# Mutational analysis of a nanobody designed against FliW

The target was the flagellar assembly factor FliW from Actinomycetes.

Target sequence: MSLAPAHVHPVAPLPGLPEHLEFSLDGLDDDGILFALRSLADPAVRLFVVRPEAFFDGYAPGADADTREALALGEGDDPLLFVVVNPGAKGTPTTANLLAPVMVNPSTGAAAQVVLDGWPLRAPLG

Starting nanobody, numbered sequentially along the chain: QVQLVESGGGLVQPGRSLRLSCAASGYRFLYLRMAWYRQAPGKQRELVASIFGDEDIDYADSVKGRFTISRDNGKNTVYLQMNSLKPEDTAVYYCNVIGSDYWGQGTQVTVSS

Predicted structure:
């Protein structure tokens, strides 16, 4: 897997987090699959994200032209994909949001959450 | 094939400590919410503690301040450190992936004077 940048900056605010424009992307495992996405403005604001290719065969959404432009992706460059994890609770399994991946330019850390079609909002991990 | 193996139980006096271990094969622990449950004779299985990653932790009220759940990043293992044990902690302890219907044999903890 390609190395993730240490910091990301959404080109537009992430849904539900309008005041948070800069995040650290902190690795939580040795394989570069699980991360905490923490607001630099308020570290209590934190999402878990994973690299979905580690879990979901056939999940490889590409960035459309508008997204590539917004992320300043060069021709032939691919974004890194992350999906937000709901860790689960009593009786509720850990799931990933395949409907709206976070796409990241690995060279710059520019990021966008892109809403897709036909993918589940809560896909079980494991 | 998924297997969960609990160990570390035993007979101890009140006020003593035990450390339980849960080893898994067949899936990657670090990406799932792992839990310890316990079941005393004649009672329903109850959640004791859960962990996702290394910082998203929850405890039952009856064990807060006495028990600590943790995991080893380099191993596929989850732990339950049980301090200040009381007779009411007597139970078979199970680890489980939250939402899974697979259960191991568990490990017996008996706290008796």
């Amino acid at each position: 897997m390609s190395l993730a940048p240490a910091h990301v900056h959404p080109v537009a605010p992430l849904p539900g987090l309008p005041e948070h424009l800069e995040f650290s992307l902190d690795g939580l495992d040795d394989d570069g699959i699980l991360f905490a996405l923490r607001s630099l403005a308020d570290p209590a604001v934190r999402l878990f994200v994973v690299r979905p290719e580690a879990f979901f065969d056939g999940y490889a959404p590409g960035a459309d032209a508008d997204t590539r432009e917004a992320l300043a992706l060069g021709e032939g460059d691919d974004p890194l994909l992350f999906v937000v994890v709901n860790p689960g609770a009593k009786g509720t399994p850990t799931t990933a949001n395949l409907l709206a991946p976070v796409m990241v330019n690995p060279s710059t850390g520019a990021a966008a959450q892109v809403v897709l079609d036909g993918w589940p909002l809560r896909a079980p991990l494991g | 094939q998924v297997q969960l193996v609990e160990s570390g139980g035993g007979l101890v006096q009140p006020g003593r400590s035990l450390r339980l271990s849960c080893a898994a094969s067949g899936y990657r622990f670090l990406y799932l919410r792992m839990a310890w449950y316990r079941q005393a004779p004649g009672k329903q299985r109850e959640l004791v503690a859960s962990i996702f990653g290394d910082e998203d932790i929850d405890y039952a009220d009856s064990v807060k301040g006495r028990f600590t759940i943790s995991r080893d990043n380099g191993k596929n293992t989850v732990y339950l450190q049980m301090n200040s044990l009381k007779p009411e902690d007597t139970a078979v302890y199970y680890c489980n992936v939250i939402g899974s219907d697979y259960w191991g044999q568990g490990t017996q903890v008996t706290v008796s004077s």

All structures and outcomes described here were computed, and none was measured in the laboratory.

## 1. Y31→H

The predicted effect of Y31→H on binding was detrimental. In CDR1, Y31 had hydrogen-bonded to target D29 and packed against target D29, I33, L34 and F55. With histidine, the binder could not be placed reliably, suggesting that this largely hydrophobic patch needed the bigger ring and hydroxyl of tyrosine.

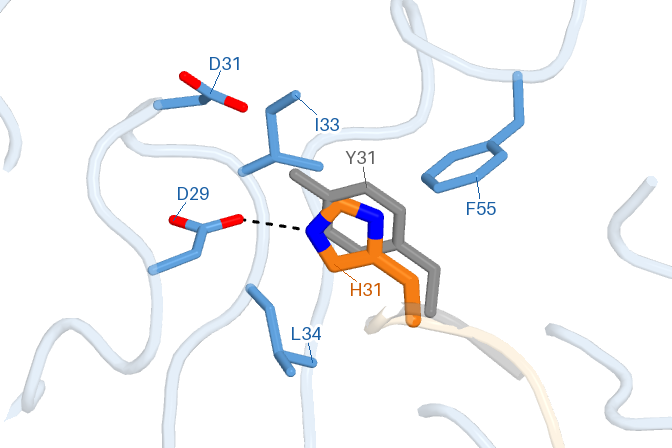
Y31→H beside target D29, D31, I33, L34 and F55, with the old side chain gray, the new one orange and target residues blue. The close-ups each come from a single predicted structure, whose polar contacts are dashed; the description keeps to bonds found in a majority of the models.

## 2. I98→E

When I98→E was introduced, predicted binding improved greatly. The CDR3 isoleucine had packed only against target G91. Glutamate hydrogen-bonded to the G91 backbone and lay against A89 and K90 in the same loop, while binder R33 gained contact with A89. A polar side chain apparently suited this loop's accessible backbone. The mutant became the working design.

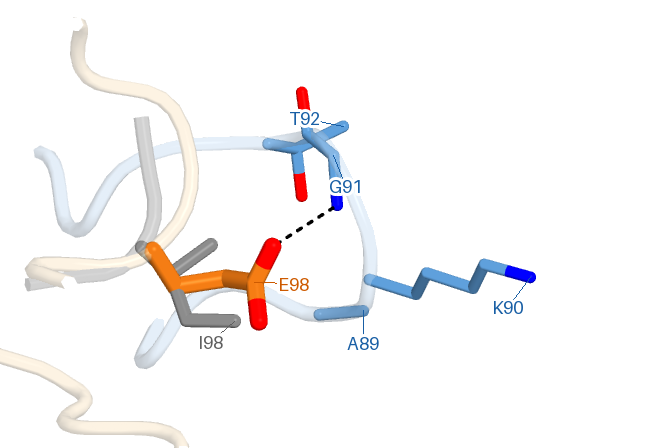
I98→E with target A89, K90, G91 and T92.

## 3. L32→W

Under L32→W, computed affinity went down. The CDR1 leucine had rested against target L125 and G126, whereas tryptophan only grazed target T94, probably because it was too bulky for the same space. Packing against target D29 also passed from binder Y31 to L30. Leucine was retained.

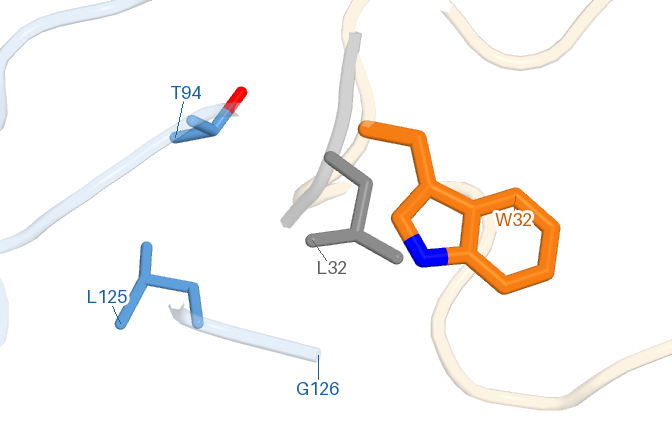
L32→W with target T94, L125 and G126.

## 4. R33→Y

R33→Y was predicted to leave the binder holding the target far less tightly. From CDR1, R33 had hydrogen-bonded to the backbone of target G88, packed against G88 and A89, and bonded to target T94 through its own backbone. The mutant had no dependable pose and was discarded. A rigid ring presumably could not replace arginine's flexible reach and hydrogen-bond donors.

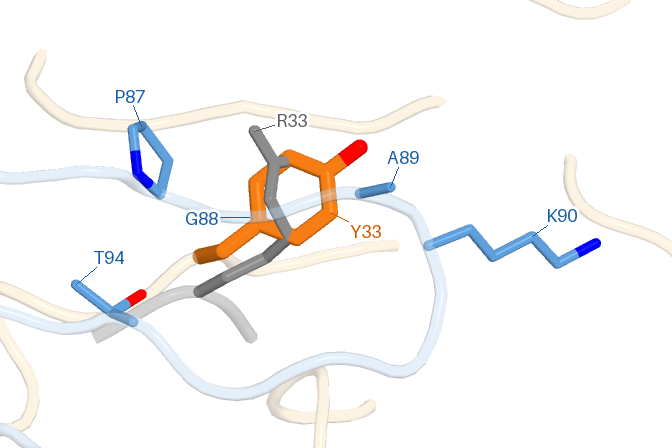
R33→Y with target P87, G88, A89, K90 and T94.

## 5. G99→S

G99→S weakened predicted affinity. The CDR3 glycine had brushed target G91, T92 and P93; serine brushed only P93. Binder E98 gained contacts with target P93 and T94, but binder R33 lost its backbone bond to T94 and its packing on A89, and framework L47 left target K90. Even a small side chain seemed to disturb the fit, so glycine stayed.

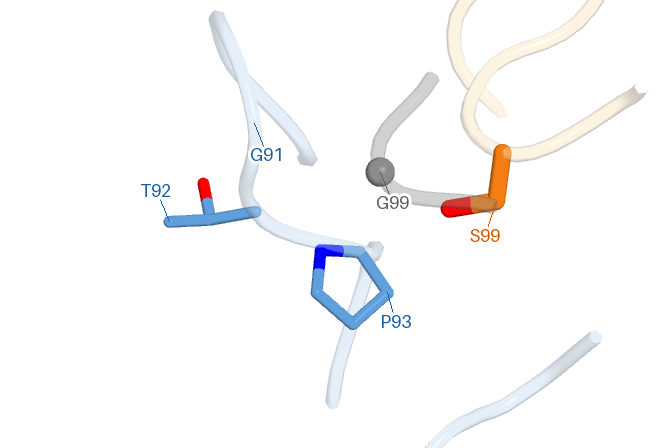
G99→S with target G91, T92 and P93.

## 6. D54→L

The computed effect of D54→L on binding was neutral. The CDR2 aspartate had made only glancing contact with target L28, and leucine found no lasting partner, although binder L30 gained packing on target D29. The position appeared too peripheral for added hydrophobicity to matter, and the mutation was not kept.

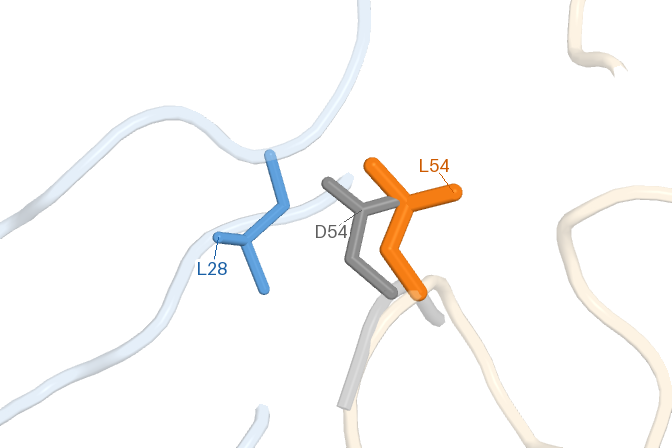
D54→L with target L28.

## 7. E55→A

With E55→A in the working design, predicted binding held steady. The CDR2 glutamate had formed a salt bridge with target R38, and alanine made no persistent contact. Salt bridges at a protein surface often contribute little because water competes for both charges, which may have applied here. The working design kept E55.

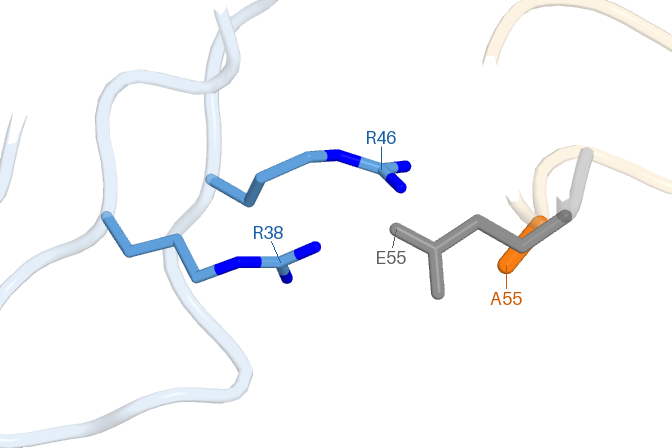
E55→A with target R38 and R46.

## 8. F29→A

Under F29→A, predicted affinity went up. Neither phenylalanine nor alanine at this CDR1 position touched the target consistently, so the contacts did not explain the gain. An indirect effect on the shape of the loop was possible but unproven. The mutation was carried forward alongside I98→E.

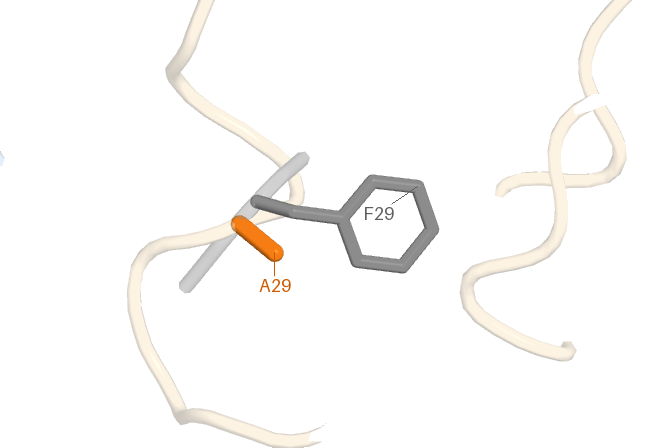
F29→A, with no target residue close enough to be drawn.

## 9. R33→S

R33→S was expected to leave the binder much more loosely attached. In the working design, R33 hydrogen-bonded to the backbones of target P87 and G88, packed against G88 and A89, and kept its own backbone bond to T94. Serine, like tyrosine, gave no reliable pose and was rejected. A hydroxyl, on a short side chain or a long one, seemed no substitute for the guanidinium group.

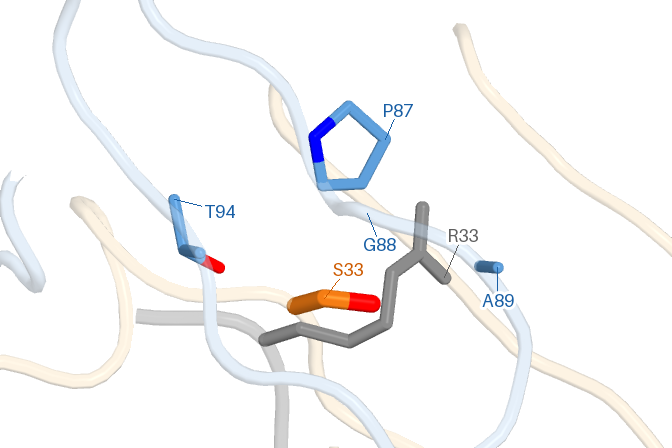
R33→S with target P87, G88, A89 and T94.

## 10. R28→H

R28→H lowered computed affinity. In CDR1 of the working design, R28 had no stable target contact, and histidine merely grazed target F55. Binder R33, however, lost its hydrogen bond to the backbone of target P87, so the cost may have been indirect. R28 was retained.

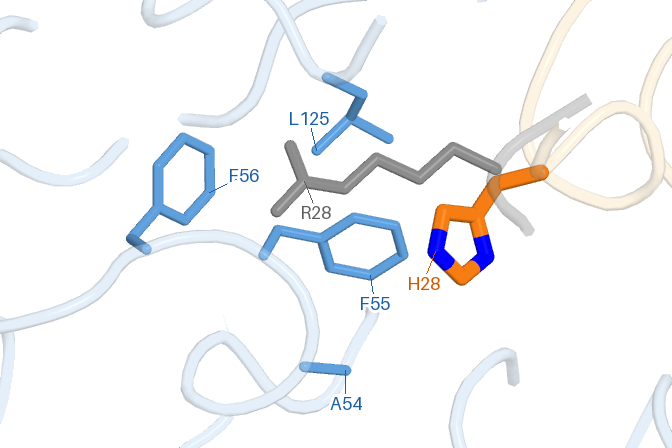
R28→H with target A54, F55, F56 and L125.

## 11. E98→I

The predicted effect of E98→I, which restored the starting residue, was strongly detrimental. Glutamate's packing on target A89 and K90 and its bond to the G91 backbone gave way to faint contacts with A89, G91, T92 and P93. Isoleucine's side chain cannot form hydrogen bonds, and the reversal supported the importance of that polar contact. E98 remained.

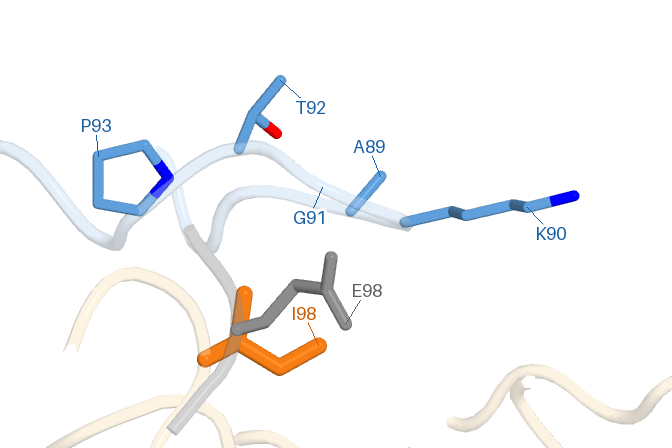
E98→I with target A89, K90, G91, T92 and P93.

## 12. G53→A

When G53→A entered the working design, modelled binding improved. The CDR2 glycine had no consistent contact, whereas alanine packed against target F48. Binder R28 also gained a hydrogen bond to the backbone of target A54, and binder R33 gained packing on target P87. The methyl group probably filled a small gap beside the aromatic ring. The mutation was adopted.

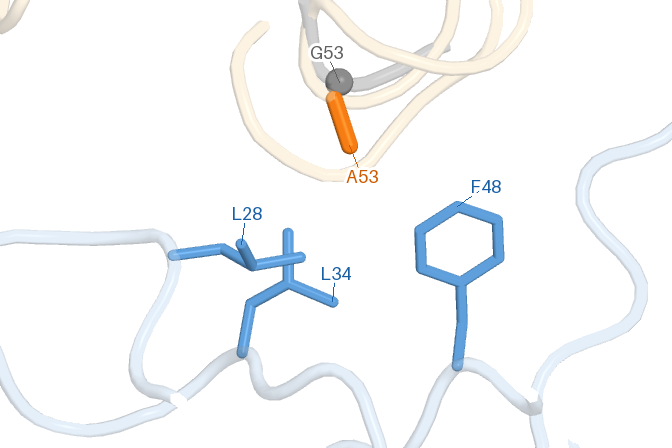
G53→A with target L28, L34 and F48.

## 13. F52→V

Under F52→V, computed affinity fell sharply. The CDR2 phenylalanine had packed against target F48, V85, P87 and T94; valine reached only F48 and P87. Binder R28 lost its bond to target A54, while binder L30 and R33 lost packing on target D29 and P87, respectively. Valine seemed too small to span this mostly nonpolar surface, and F52 was kept.

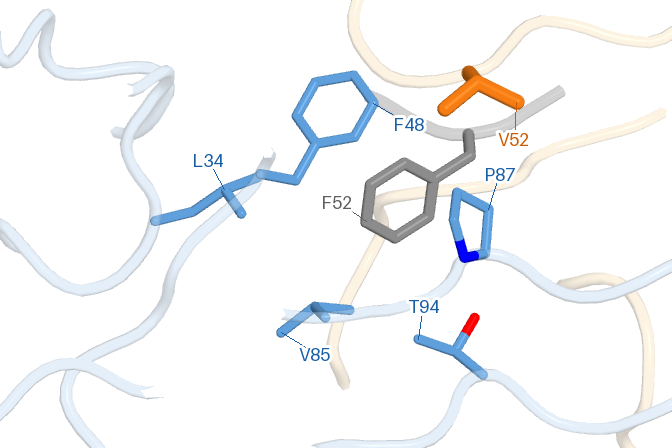
F52→V with target L34, F48, V85, P87 and T94.

## 14. G99→R

G99→R was predicted to loosen binding greatly. Arginine lost glycine's light contacts with target G91, T92 and P93 and formed no steady replacements. As with serine, binder E98 engaged target P93 and T94, while binder R33 lost its T94 bond and A89 packing, and here its P87 packing too. The shared pattern suggested that a side chain at position 99 shifted the binder along this loop. Glycine was retained.

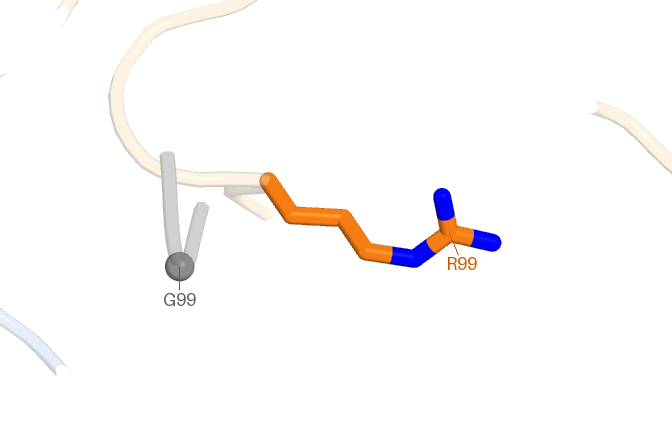
G99→R, with the old binder laid onto the new pose and no target residue close enough to be drawn.

## 15. L30→M

L30→M left predicted affinity essentially as it was. Leucine and methionine at this CDR1 position both packed against target D29, consistent with a loose contact that depended little on side-chain shape. The working design did not change.

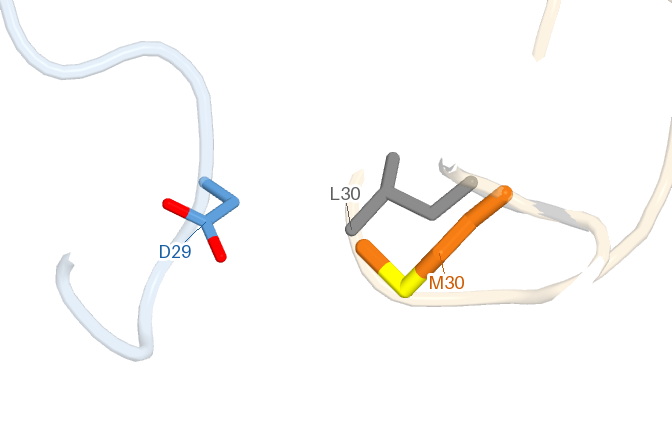
L30→M with target D29.

## 16. F52→H

The computed effect of F52→H on binding was highly unfavorable. Like valine, histidine kept target F48 and P87 but lost V85 and T94, and new packing of binder D56 on P87 did not compensate. A smaller, more polar ring was apparently insufficient, pointing to a need for phenylalanine's full hydrophobic surface. The mutant was set aside.

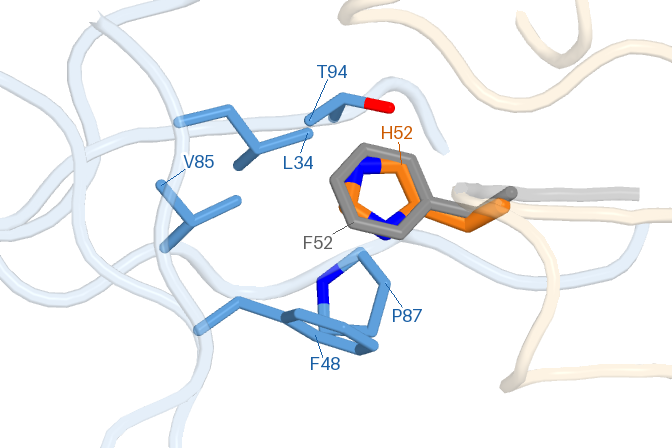
F52→H with target L34, F48, V85, P87 and T94.

## 17. R33→S

When R33→S was introduced into the working design that now carried A53, predicted binding again declined steeply. Arginine had packed along target P87, G88 and A89 and hydrogen-bonded to the backbones of the first two. Serine once more gave no trustworthy pose, implying that the added CDR2 packing could not make up for this anchor. R33 stayed.

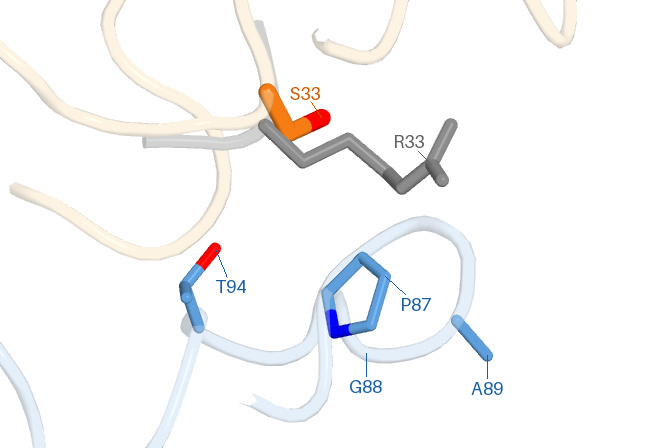
R33→S with target P87, G88, A89 and T94.

## 18. L30→K

Under L30→K, modelled affinity held steady. Lysine exchanged leucine's packing on target D29 for a salt bridge with target D31. Binder Y27 gained a hydrogen bond to the backbone of target A54, and binder R28 moved its bond from there to the backbones of target F55 and L125. Meanwhile, binder R33 and A53 lost packing on target P87 and F48, respectively. Gains and losses apparently cancelled, and leucine was kept.

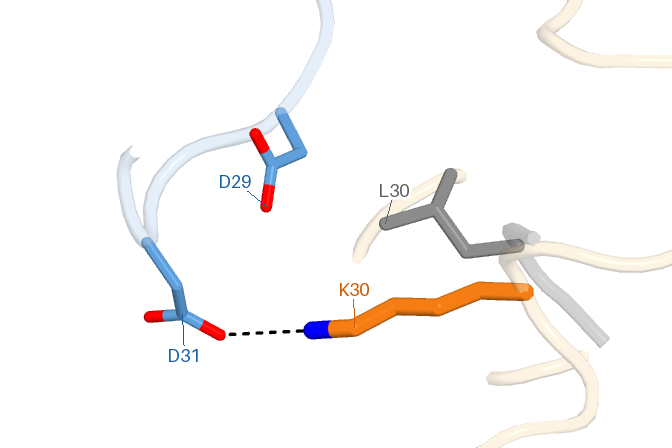
L30→K with target D29 and D31.

## The final design and what FliW favored

The best design carried F29→A + G53→A + I98→E. It was predicted to bind far better than the starting nanobody, with a confidently modelled interface.

Final sequence: QVQLVESGGGLVQPGRSLRLSCAASGYRALYLRMAWYRQAPGKQRELVASIFADEDIDYADSVKGRFTISRDNGKNTVYLQMNSLKPEDTAVYYCNVEGSDYWGQGTQVTVSS

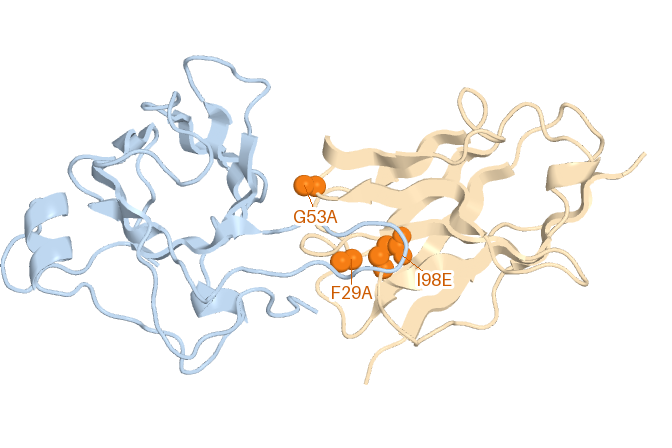
The final complex, with the target pale blue, the binder pale orange and side chains that differ from the start as orange spheres.

The predictions favored a binder that gripped the target loop from P87 to T94 with long polar side chains: arginine at binder position 33 for the P87 and G88 backbones, and glutamate at 98 for the G91 backbone. Glycine was preferred at the neighboring position 99.

Elsewhere, they favored well-fitted packing. Binder F52 spanned target F48, V85, P87 and T94, with A53 adding a methyl group against F48. Binder Y31 covered target I33, L34 and F55 while bonding to D29, and binder L32 fitted against target L125 and G126. Alanine at binder position 29 and arginine at 28 were also preferred, for less clear reasons.

Binder positions 30, 54 and 55 tolerated the mutations tested, and neither adding nor removing a salt bridge there appreciably altered predicted binding. The changes to avoid, according to the predictions, were replacing R33, shrinking the aromatics at 31 and 52, enlarging L32, returning to a hydrophobic residue at 98, and adding a side chain at 99.